Side-chain requirements of a minibinder against KhpB

The starting design is a 64-residue minibinder of three helices that lays its second helix against a largely helical surface of the RNA-binding protein KhpB from Liquorilactobacillus satsumensis. All structures and effects on binding described here are computed, and none is measured.

The target sequence is: MKMTRFSDKTIAAAIATGLETLGVSRENVQIAVIQKHKRGFLGIGRKLAIVDLTVNPQLLEQKKKPAKDRVKLSKETPQLKQDPPQVMLKQAKKQQVRDAVIAAQYYLIDIIEKMGVAVTVQVDYTNKEAKYVLITTQEGRLIGKRGRTLNALQVLVQNYLEKKGAARVRVVLDVGNYRKRRRQTLERLAENVALEAIVEHKKIALDTMPAFERKIVHTKLAHNEKIVTYSRGKEPQRYVVVDAENKQRKF

The starting binder is: MSDEEIEAMVEIVQAAVEERGGESLSRDEAKALLILTRVYREDNGDDDDDLDDIVETVLSMVRR

This is the structural model for those sequences.
């Protein structure tokens, strides 16, 4: 009897590695767990899972055909047209994106319902972008102060898509027209602050805001020749400064 | 929980979640989950001073 030992981060991973290495299916091996994995706390006490896989010819015979033919038998499924590898890769990526976007929709609903908010989620997506529209009677709870709750949900969905192999799909979450209203508010704030800075010949620092909101302010004020804008601080505490002290020179 | 307290807890929560769930959280993910945990705990009247309770809340949000 041949016994081969494998280790990995988890019991399941060690078994999968062993089955792949031995080229057999799970039904044709006896598995003995030697050591259960342990991640430890803060990296302390980590242990790998260790398993022994024993390929038993008697088990292979009882399962009808010898396991050595399983790979070839799996090719007896309906033969998909063997398109050029490039075409198969494109179709697999499109399916992966669709599956990931739909799975992210359910993930998002589950989180929001755990927050105690009843929600309906609609999604419109392409291979490059996914927009999730959140519909609820409790909009304020999903938005939070300056959209912080909505922005956190968006980060989770974006990272979920990355884990599902859809990292190129940009995610936007919105509740009602919050993103448009927030943009309009920031543009109005930018204009008012610029006027104040110019009149008083000084710098004005805005409240901290995420990079995409700081860009709205920078873009709104980009053509005002009487001021300069720049960002200061470190994330998540970066903010825009509207500065009329450093005017461009005029000749 | 303040934004600075959230930042201080990110690595602790990442490690604790991996220990209990085996799933790796990015720094941005852990921070987002901590922000959402604050909303959940405030609505339920929970005190937010217990690490184990915070980690269990985060786990409940990421499981499934």
């Amino acid at each position: 009897m041949k016994m081969t030992r494998f280790s990995d981060k988890t019991i399941a991973a060690a078994i999968a590695t062993g089955l792949e290495t031995l080229g057999v299916s799970r039904e044709n091996v006896q598995i003995a767990v030697i050591q259960k994995h342990k991640r430890g706390f803060l990296g302390i006490g980590r242990k790998l899972a260790i398993v022994d896989l024993t390929v038993n010819p008697q088990l292979l015979e009882q399962k009808k055909k010898p396991a050595k033919d399983r790979v070839k038998l799996s090719k007896e499924t309906p033969q998909l047209k063997q398109d050029p590898p490039q075409v198969m890769l494109k179709q697999a990526k499109k399916q992966q994106v669709r599956d990931a976007v739909i799975a992210a929709q359910y993930y998002l609903i589950d989180i929001i319902e755990k927050m105690g908010v009843a929600v309906t989620v609609q999604v419109d997506y392409t291979n490059k972008e996914a927009k999730y529209v959140l519909i609820t009677t409790q909009e304020g709870r999903l938005i939070g102060k300056r959209g912080r709750t909505l922005n956190a949900l968006q980060v989770l969905v974006q990272n979920y898509l990355e884990k599902k192999g859809a990292a190129r799909v940009r995610v936007v979450l919105d509740v009602g027209n919050y993103r448009k209203r927030r943009r309009q508010t920031l543009e109005r704030l930018a204009e008012n602050v610029a006027l104040e800075a110019i009149v008083e010949h000084k710098k004005i620092a805005l409240d901290t805001m995420p990079a995409f909101e700081r860009k709205i302010v920078h873009t709104k004020l980009a053509h005002n020749e009487k001021i300069v804008t720049y960002s200061r601080g470190k994330e998540p505490q970066r903010y825009v400064v509207v500065d009329a002290e450093n005017k461009q020179r005029k000749f | 929980m303040s934004d600075e307290e959230i930042e201080a807890m990110v690595e602790i929560v990442q490690a604790a979640v991996e220990e209990r769930g085996g799933e790796s959280l990015s720094r941005d993910e852990a921070k987002a989950l901590l922000i959402l945990t604050r909303v959940y705990r405030e609505d339920n009247g929970d005190d937010d001073d217990d690490l184990d309770d915070i980690v269990e809340t985060v786990l409940s949000m990421v499981r499934r």

On helix 2, binder residues A32, L33, I35 and L36 cover a nonpolar patch formed by target M115, A152, L153, V155 and L156. Polar contacts surround it: binder E23 and E29 pair with target K163, binder D3 with target R148, binder D43 with target R141, and binder R64 with target D110. Each trial makes one or more replacements in the baseline, the best binder so far, and is compared with it.

The first trial is M61I in helix 3, where the methionine only grazes target Y107, I111 and K114. Predicted affinity is about the same, and the starting design stays the baseline. The isoleucine still brushes target I111 and K114, so one marginal contact seems to substitute for another, although binder Y40 loses target K114 and binder R64 loses its salt bridge.

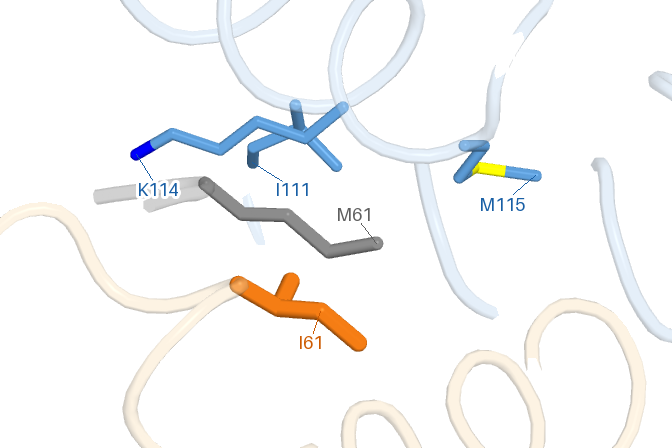
M61I is shown with the old side chain in gray, the new one in orange, and target I111, K114 and M115 in blue. Each close-up shows one of several predicted models, with close polar atoms joined by dashes; the description keeps to bonds found in a majority of the models.

R64K replaces the terminal arginine, which pairs with target D110 but also lies near the positive target K114. The variant comes out level in the prediction. The lysine makes no lasting contact, so the lost attraction and the lost repulsion may roughly cancel.

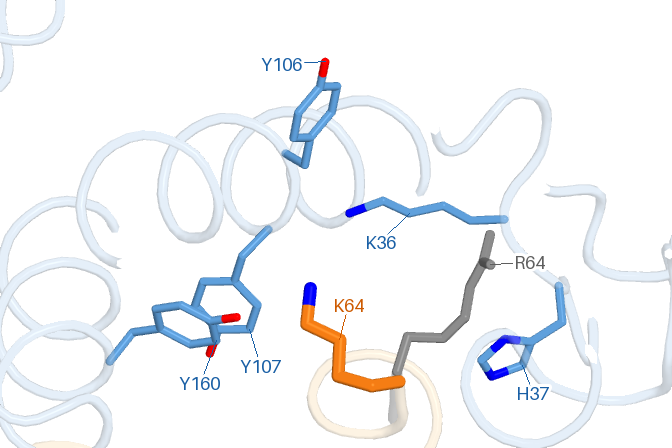
R64K is shown with target Y106, Y107 and Y160, the old binder laid onto the new pose.

A15H alters a helix 1 alanine that has no regular partner on the target. Predicted binding hardly changes. The histidine finds no partner either, which probably explains the indifference.

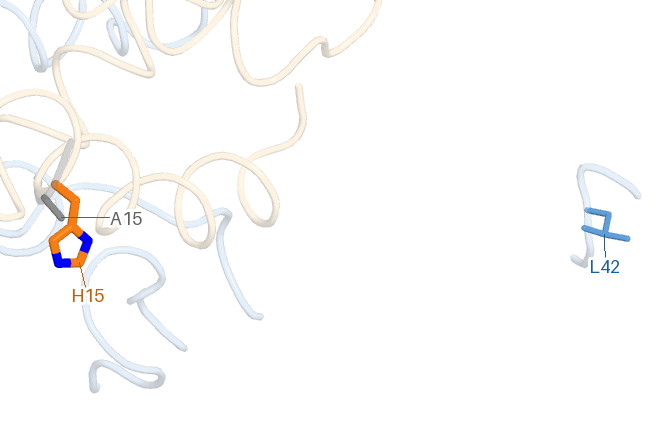
A15H is shown with target L42.

E4Y/R38H changes a glutamate that skims target Q237 and an arginine close to the like charge of target R148. The pair is expected neither to help nor to hurt. The tyrosine touches target Q237 just as lightly, and the histidine removes the apparent repulsion without adding a contact.

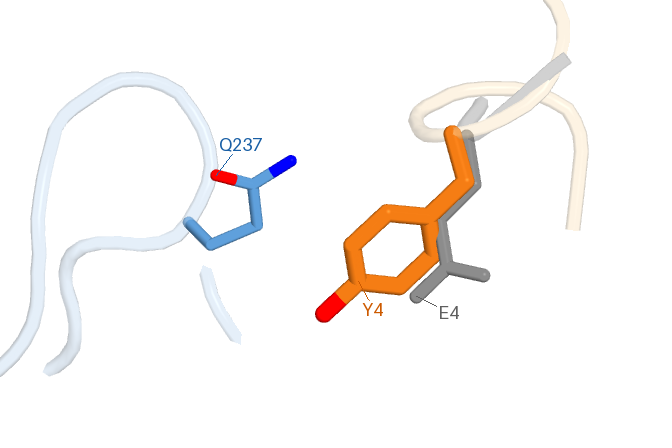
E4Y is shown with target Q237, the old binder laid onto the new pose.

A16I enlarges another helix 1 alanine without a steady target contact. Predicted affinity falls sharply, and the binder can no longer be placed with confidence. Interface contacts do not explain this, though a branched side chain might disturb the binder's own packing.

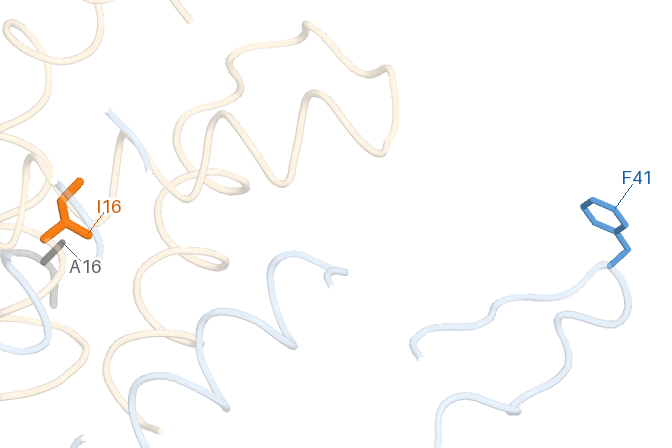
A16I is shown with target F41.

E29R reverses the charge of a helix 2 glutamate that rests against target N159 and pairs with target K163. The variant is a far poorer predicted binder. No reliable pose emerges, plausibly because a long, positive side chain is ill suited to a place beside that lysine.

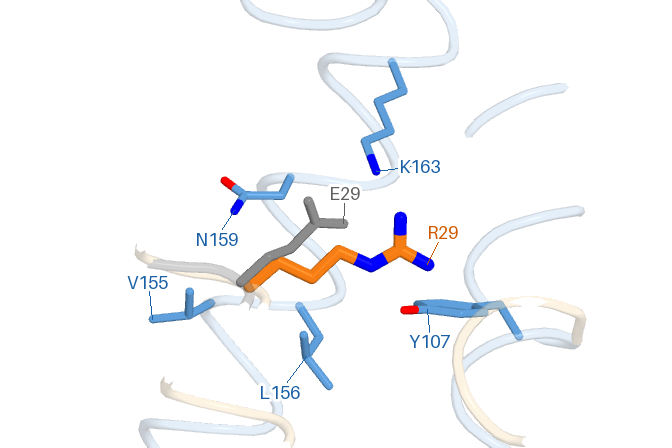
E29R is laid onto the earlier pose, with target L156, N159 and K163.

S26D replaces a loop serine that hydrogen-bonds to target N159. The change is predicted to impair binding, and it leaves the pose uncertain. Aspartate adds charge and cannot donate a hydrogen bond as a hydroxyl can, either of which may matter.

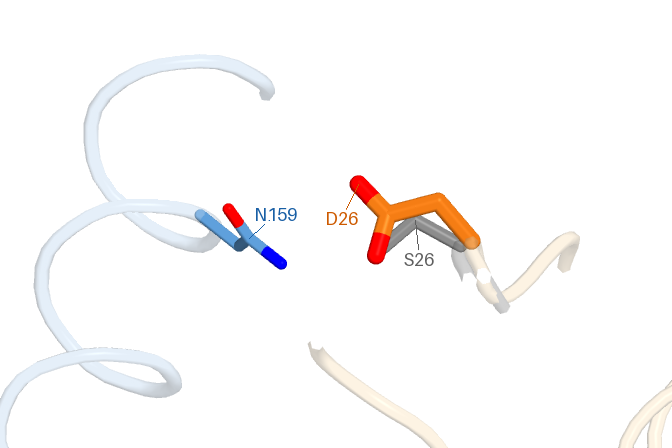
S26D is laid onto the earlier pose, with target N159.

A32L puts leucine where a helix 2 alanine nestles against target A152, V155 and L156. It comes out far behind in the prediction, with no dependable placement. The likely reason is steric: the helices approach closely enough for a methyl group but not for leucine.

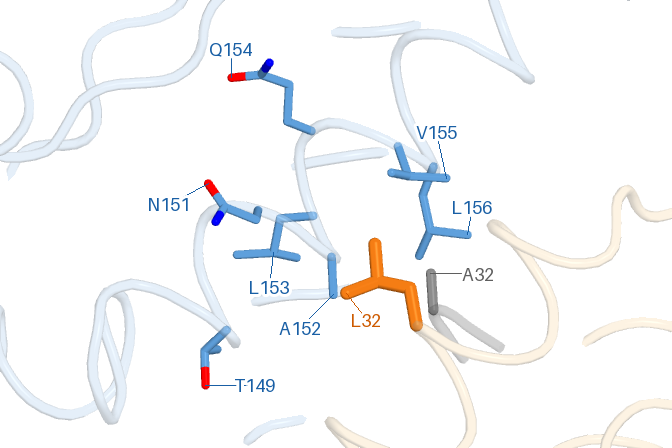
A32L is laid onto the earlier pose, with target A152, V155 and L156.

L36F/R38P changes the leucine lying on target M115, A152 and L153, together with the arginine near target R148. Predicted affinity drops steeply and the binding mode is unresolved. Proline could break helix 2 and phenylalanine could crowd the patch, but the trial cannot separate these effects.

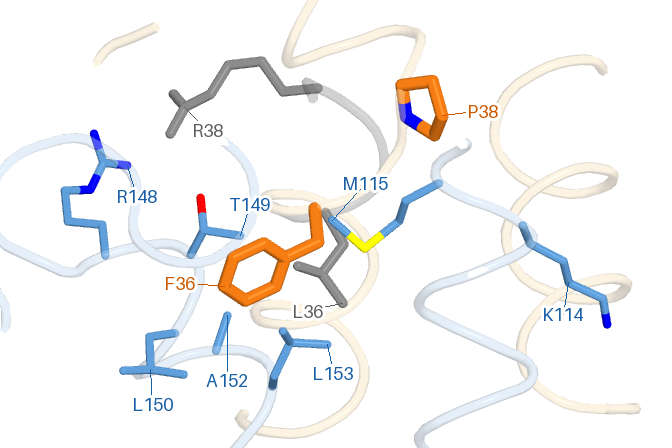
L36F/R38P is laid onto the earlier pose, with target M115, R148, A152 and L153.

E29D shortens the glutamate beside target N159 and K163 while keeping its charge. This is expected to hurt greatly, and it yields no trustworthy pose. Negative charge alone is evidently insufficient, which suggests that reach or shape matters here.

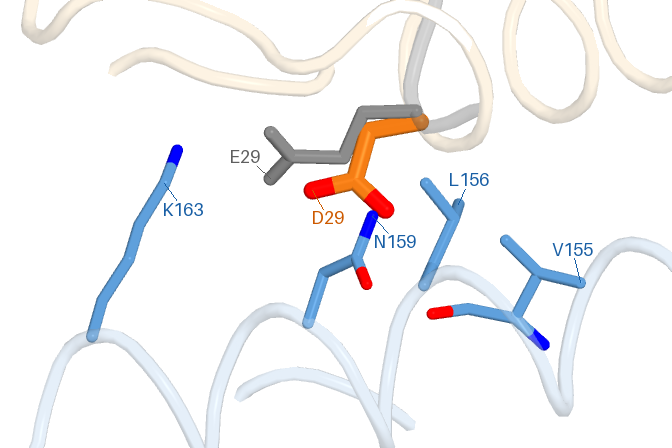
E29D is laid onto the earlier pose, with target N159 and K163.

E29T offers the same target residues, N159 and K163, a small neutral side chain in place of the glutamate. Predicted affinity falls, and the starting design remains the baseline. The placement is again doubtful; threonine, like aspartate, may be too short to lie against the asparagine.

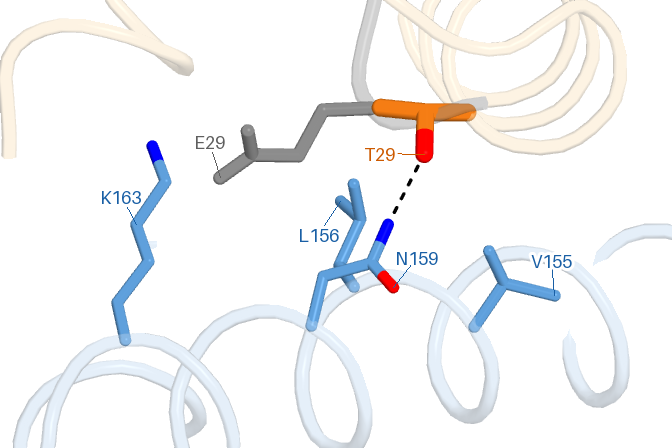
E29T is shown with target V155, L156, N159 and K163.

E29H exchanges that glutamate for an imidazole ring next to target N159 and K163. Predicted affinity rises strongly, and the variant becomes the baseline. The histidine both lies against target N159 and hydrogen-bonds to it, while this position's salt bridge disappears. The pose shifts: binder M61 gains a backbone hydrogen bond with target Y107, binder S60 loses its own with target K114, and binder A32 leaves target L156. A mostly neutral, polar ring may fit the asparagine better than the other side chains tried, although the reseating could also contribute.

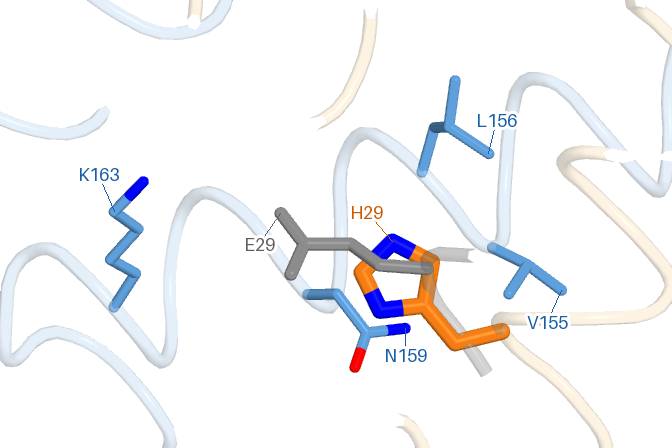
E29H is shown with target V155, L156, N159 and K163.

V39T/D43I acts farther along helix 2, where the valine touches target M115 and the aspartate pairs with target R141. The variant is a better predicted binder, and both replacements are carried forward. The threonine keeps target M115 and adds packing and a hydrogen bond with target T149, while the isoleucine lies against target M115 and R141. These contacts appear to outweigh the lost salt bridge, but neither replacement can be credited alone.

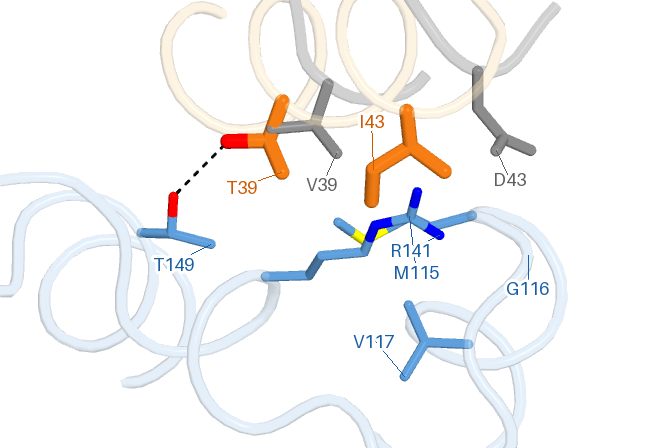
V39T/D43I is shown with target M115, R141 and T149.

L36I substitutes an isomer for the leucine, which now contacts target A152, L153 and L156. Predicted binding is essentially unchanged, so the leucine stays. The isoleucine trades target L156 for M115, and binder E7 gains a hydrogen bond to target Q237. The patch seems to accept either aliphatic shape.

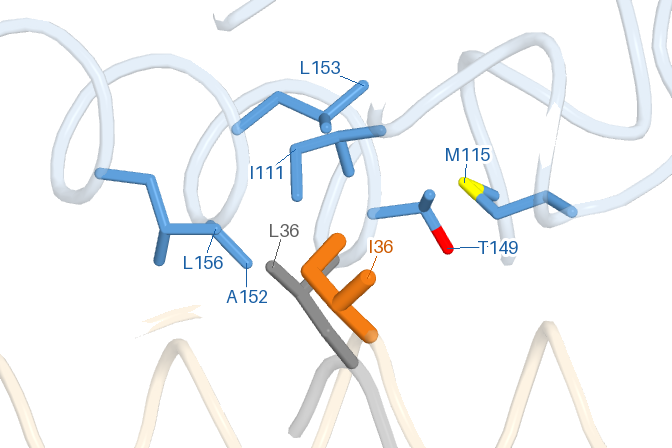
L36I is shown with target M115, A152, L153 and L156.

H29Q/R64P replaces the histidine on target N159 and the terminal arginine, which now lies along target Y107, D110, I111 and K114 and pairs with D110. The variant comes out behind in the prediction. Glutamine still rests on target N159, but proline only grazes target D110 and K114, and binder M61 loses its hold on target Y107 and I111. The loosened C-terminus is a plausible cause, though losing the ring may share the blame.

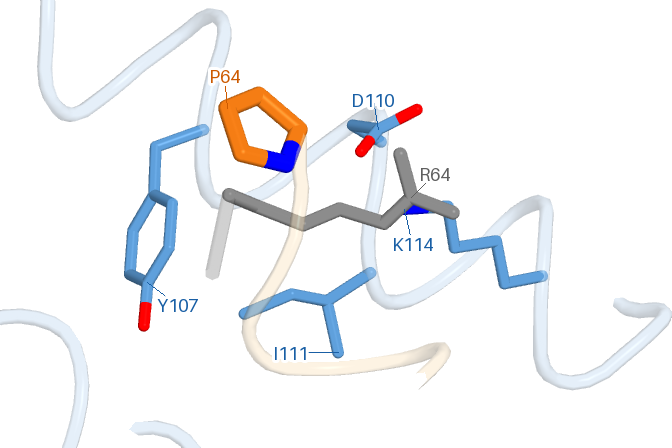
R64P is shown with target Y107, D110, I111 and K114.

D3P removes the helix 1 aspartate that forms a salt bridge with target R148. It is predicted to impair binding severely, and no convincing pose remains. The lost charge pair, a disturbed start to the helix, or both could be responsible.

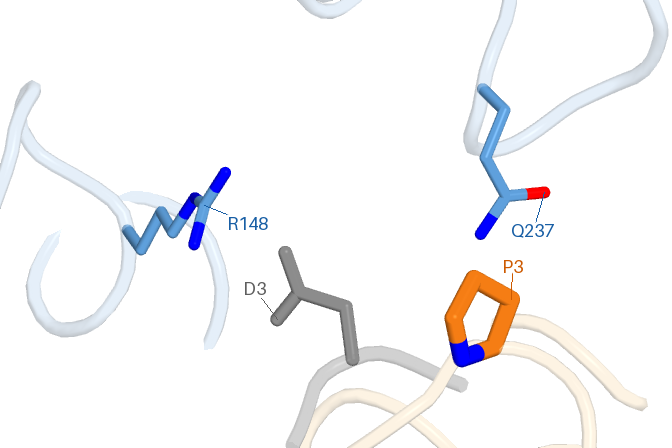
D3P is laid onto the earlier pose, with target R148 and Q237.

I43V trims one carbon from the isoleucine against target M115 and R141. Predicted affinity falls a long way, so the isoleucine is retained. Valine reaches the same partners, but packing is lost between binder T39 and target T149, binder Y40 and target M115, and binder R64 and target I111. Despite new contacts from binder E7 and L36, the smaller residue may seat the interface less well.

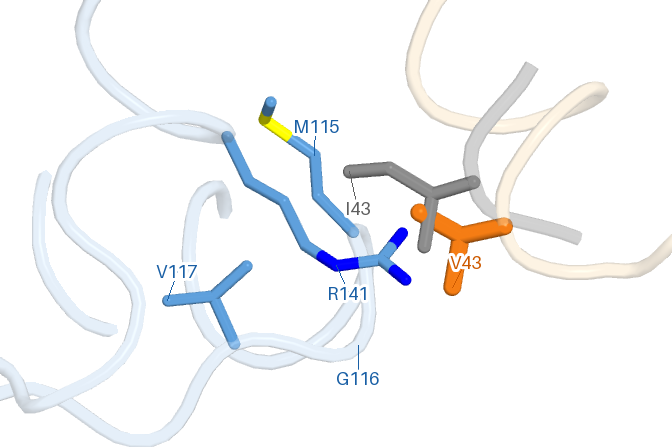
I43V is shown with target M115, V117 and R141.

The best design overall carries E29H/V39T/D43I. It is a far better predicted binder than the start, and its interface is modelled with confidence.

Its sequence is: MSDEEIEAMVEIVQAAVEERGGESLSRDHAKALLILTRTYREINGDDDDDLDDIVETVLSMVRR

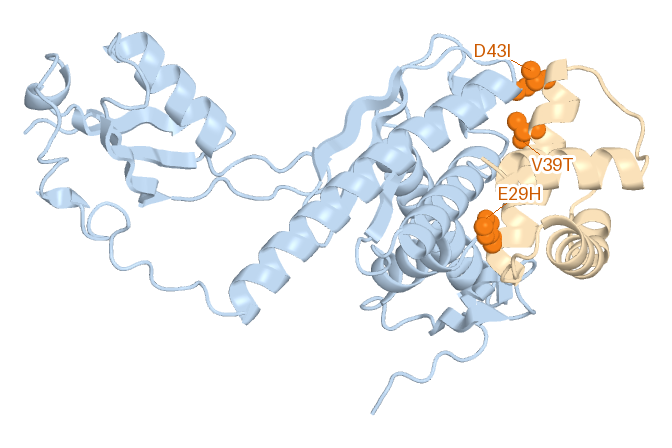
The final complex is shown with the target in pale blue, the binder in pale orange, and the side chains that differ from the start as orange spheres.

Against this target, the predictions favor a binder whose second helix carries the interface. That helix does best with histidine at 29 against target N159, a small residue at 32 against target A152 and V155, and leucine or isoleucine at 36 on the nonpolar patch. Farther along, threonine at 39 and isoleucine at 43 are favored together around target M115, T149 and R141. At the edges, the predictions support keeping binder D3 opposite target R148 and serine at 26, and, less certainly, binder R64 beside target D110. Binder positions 4, 15, 38 and 61 tolerate some change in the starting design.

The predictions disfavor bulky residues at binder positions 16 and 32, arginine or short side chains at 29, aspartate at 26 and valine at 43. Every variant that introduces proline also falls behind, although only D3P tests it alone. A salt bridge need not be preserved for its own sake, since both predicted gains give one up while adding close packing or a hydrogen bond.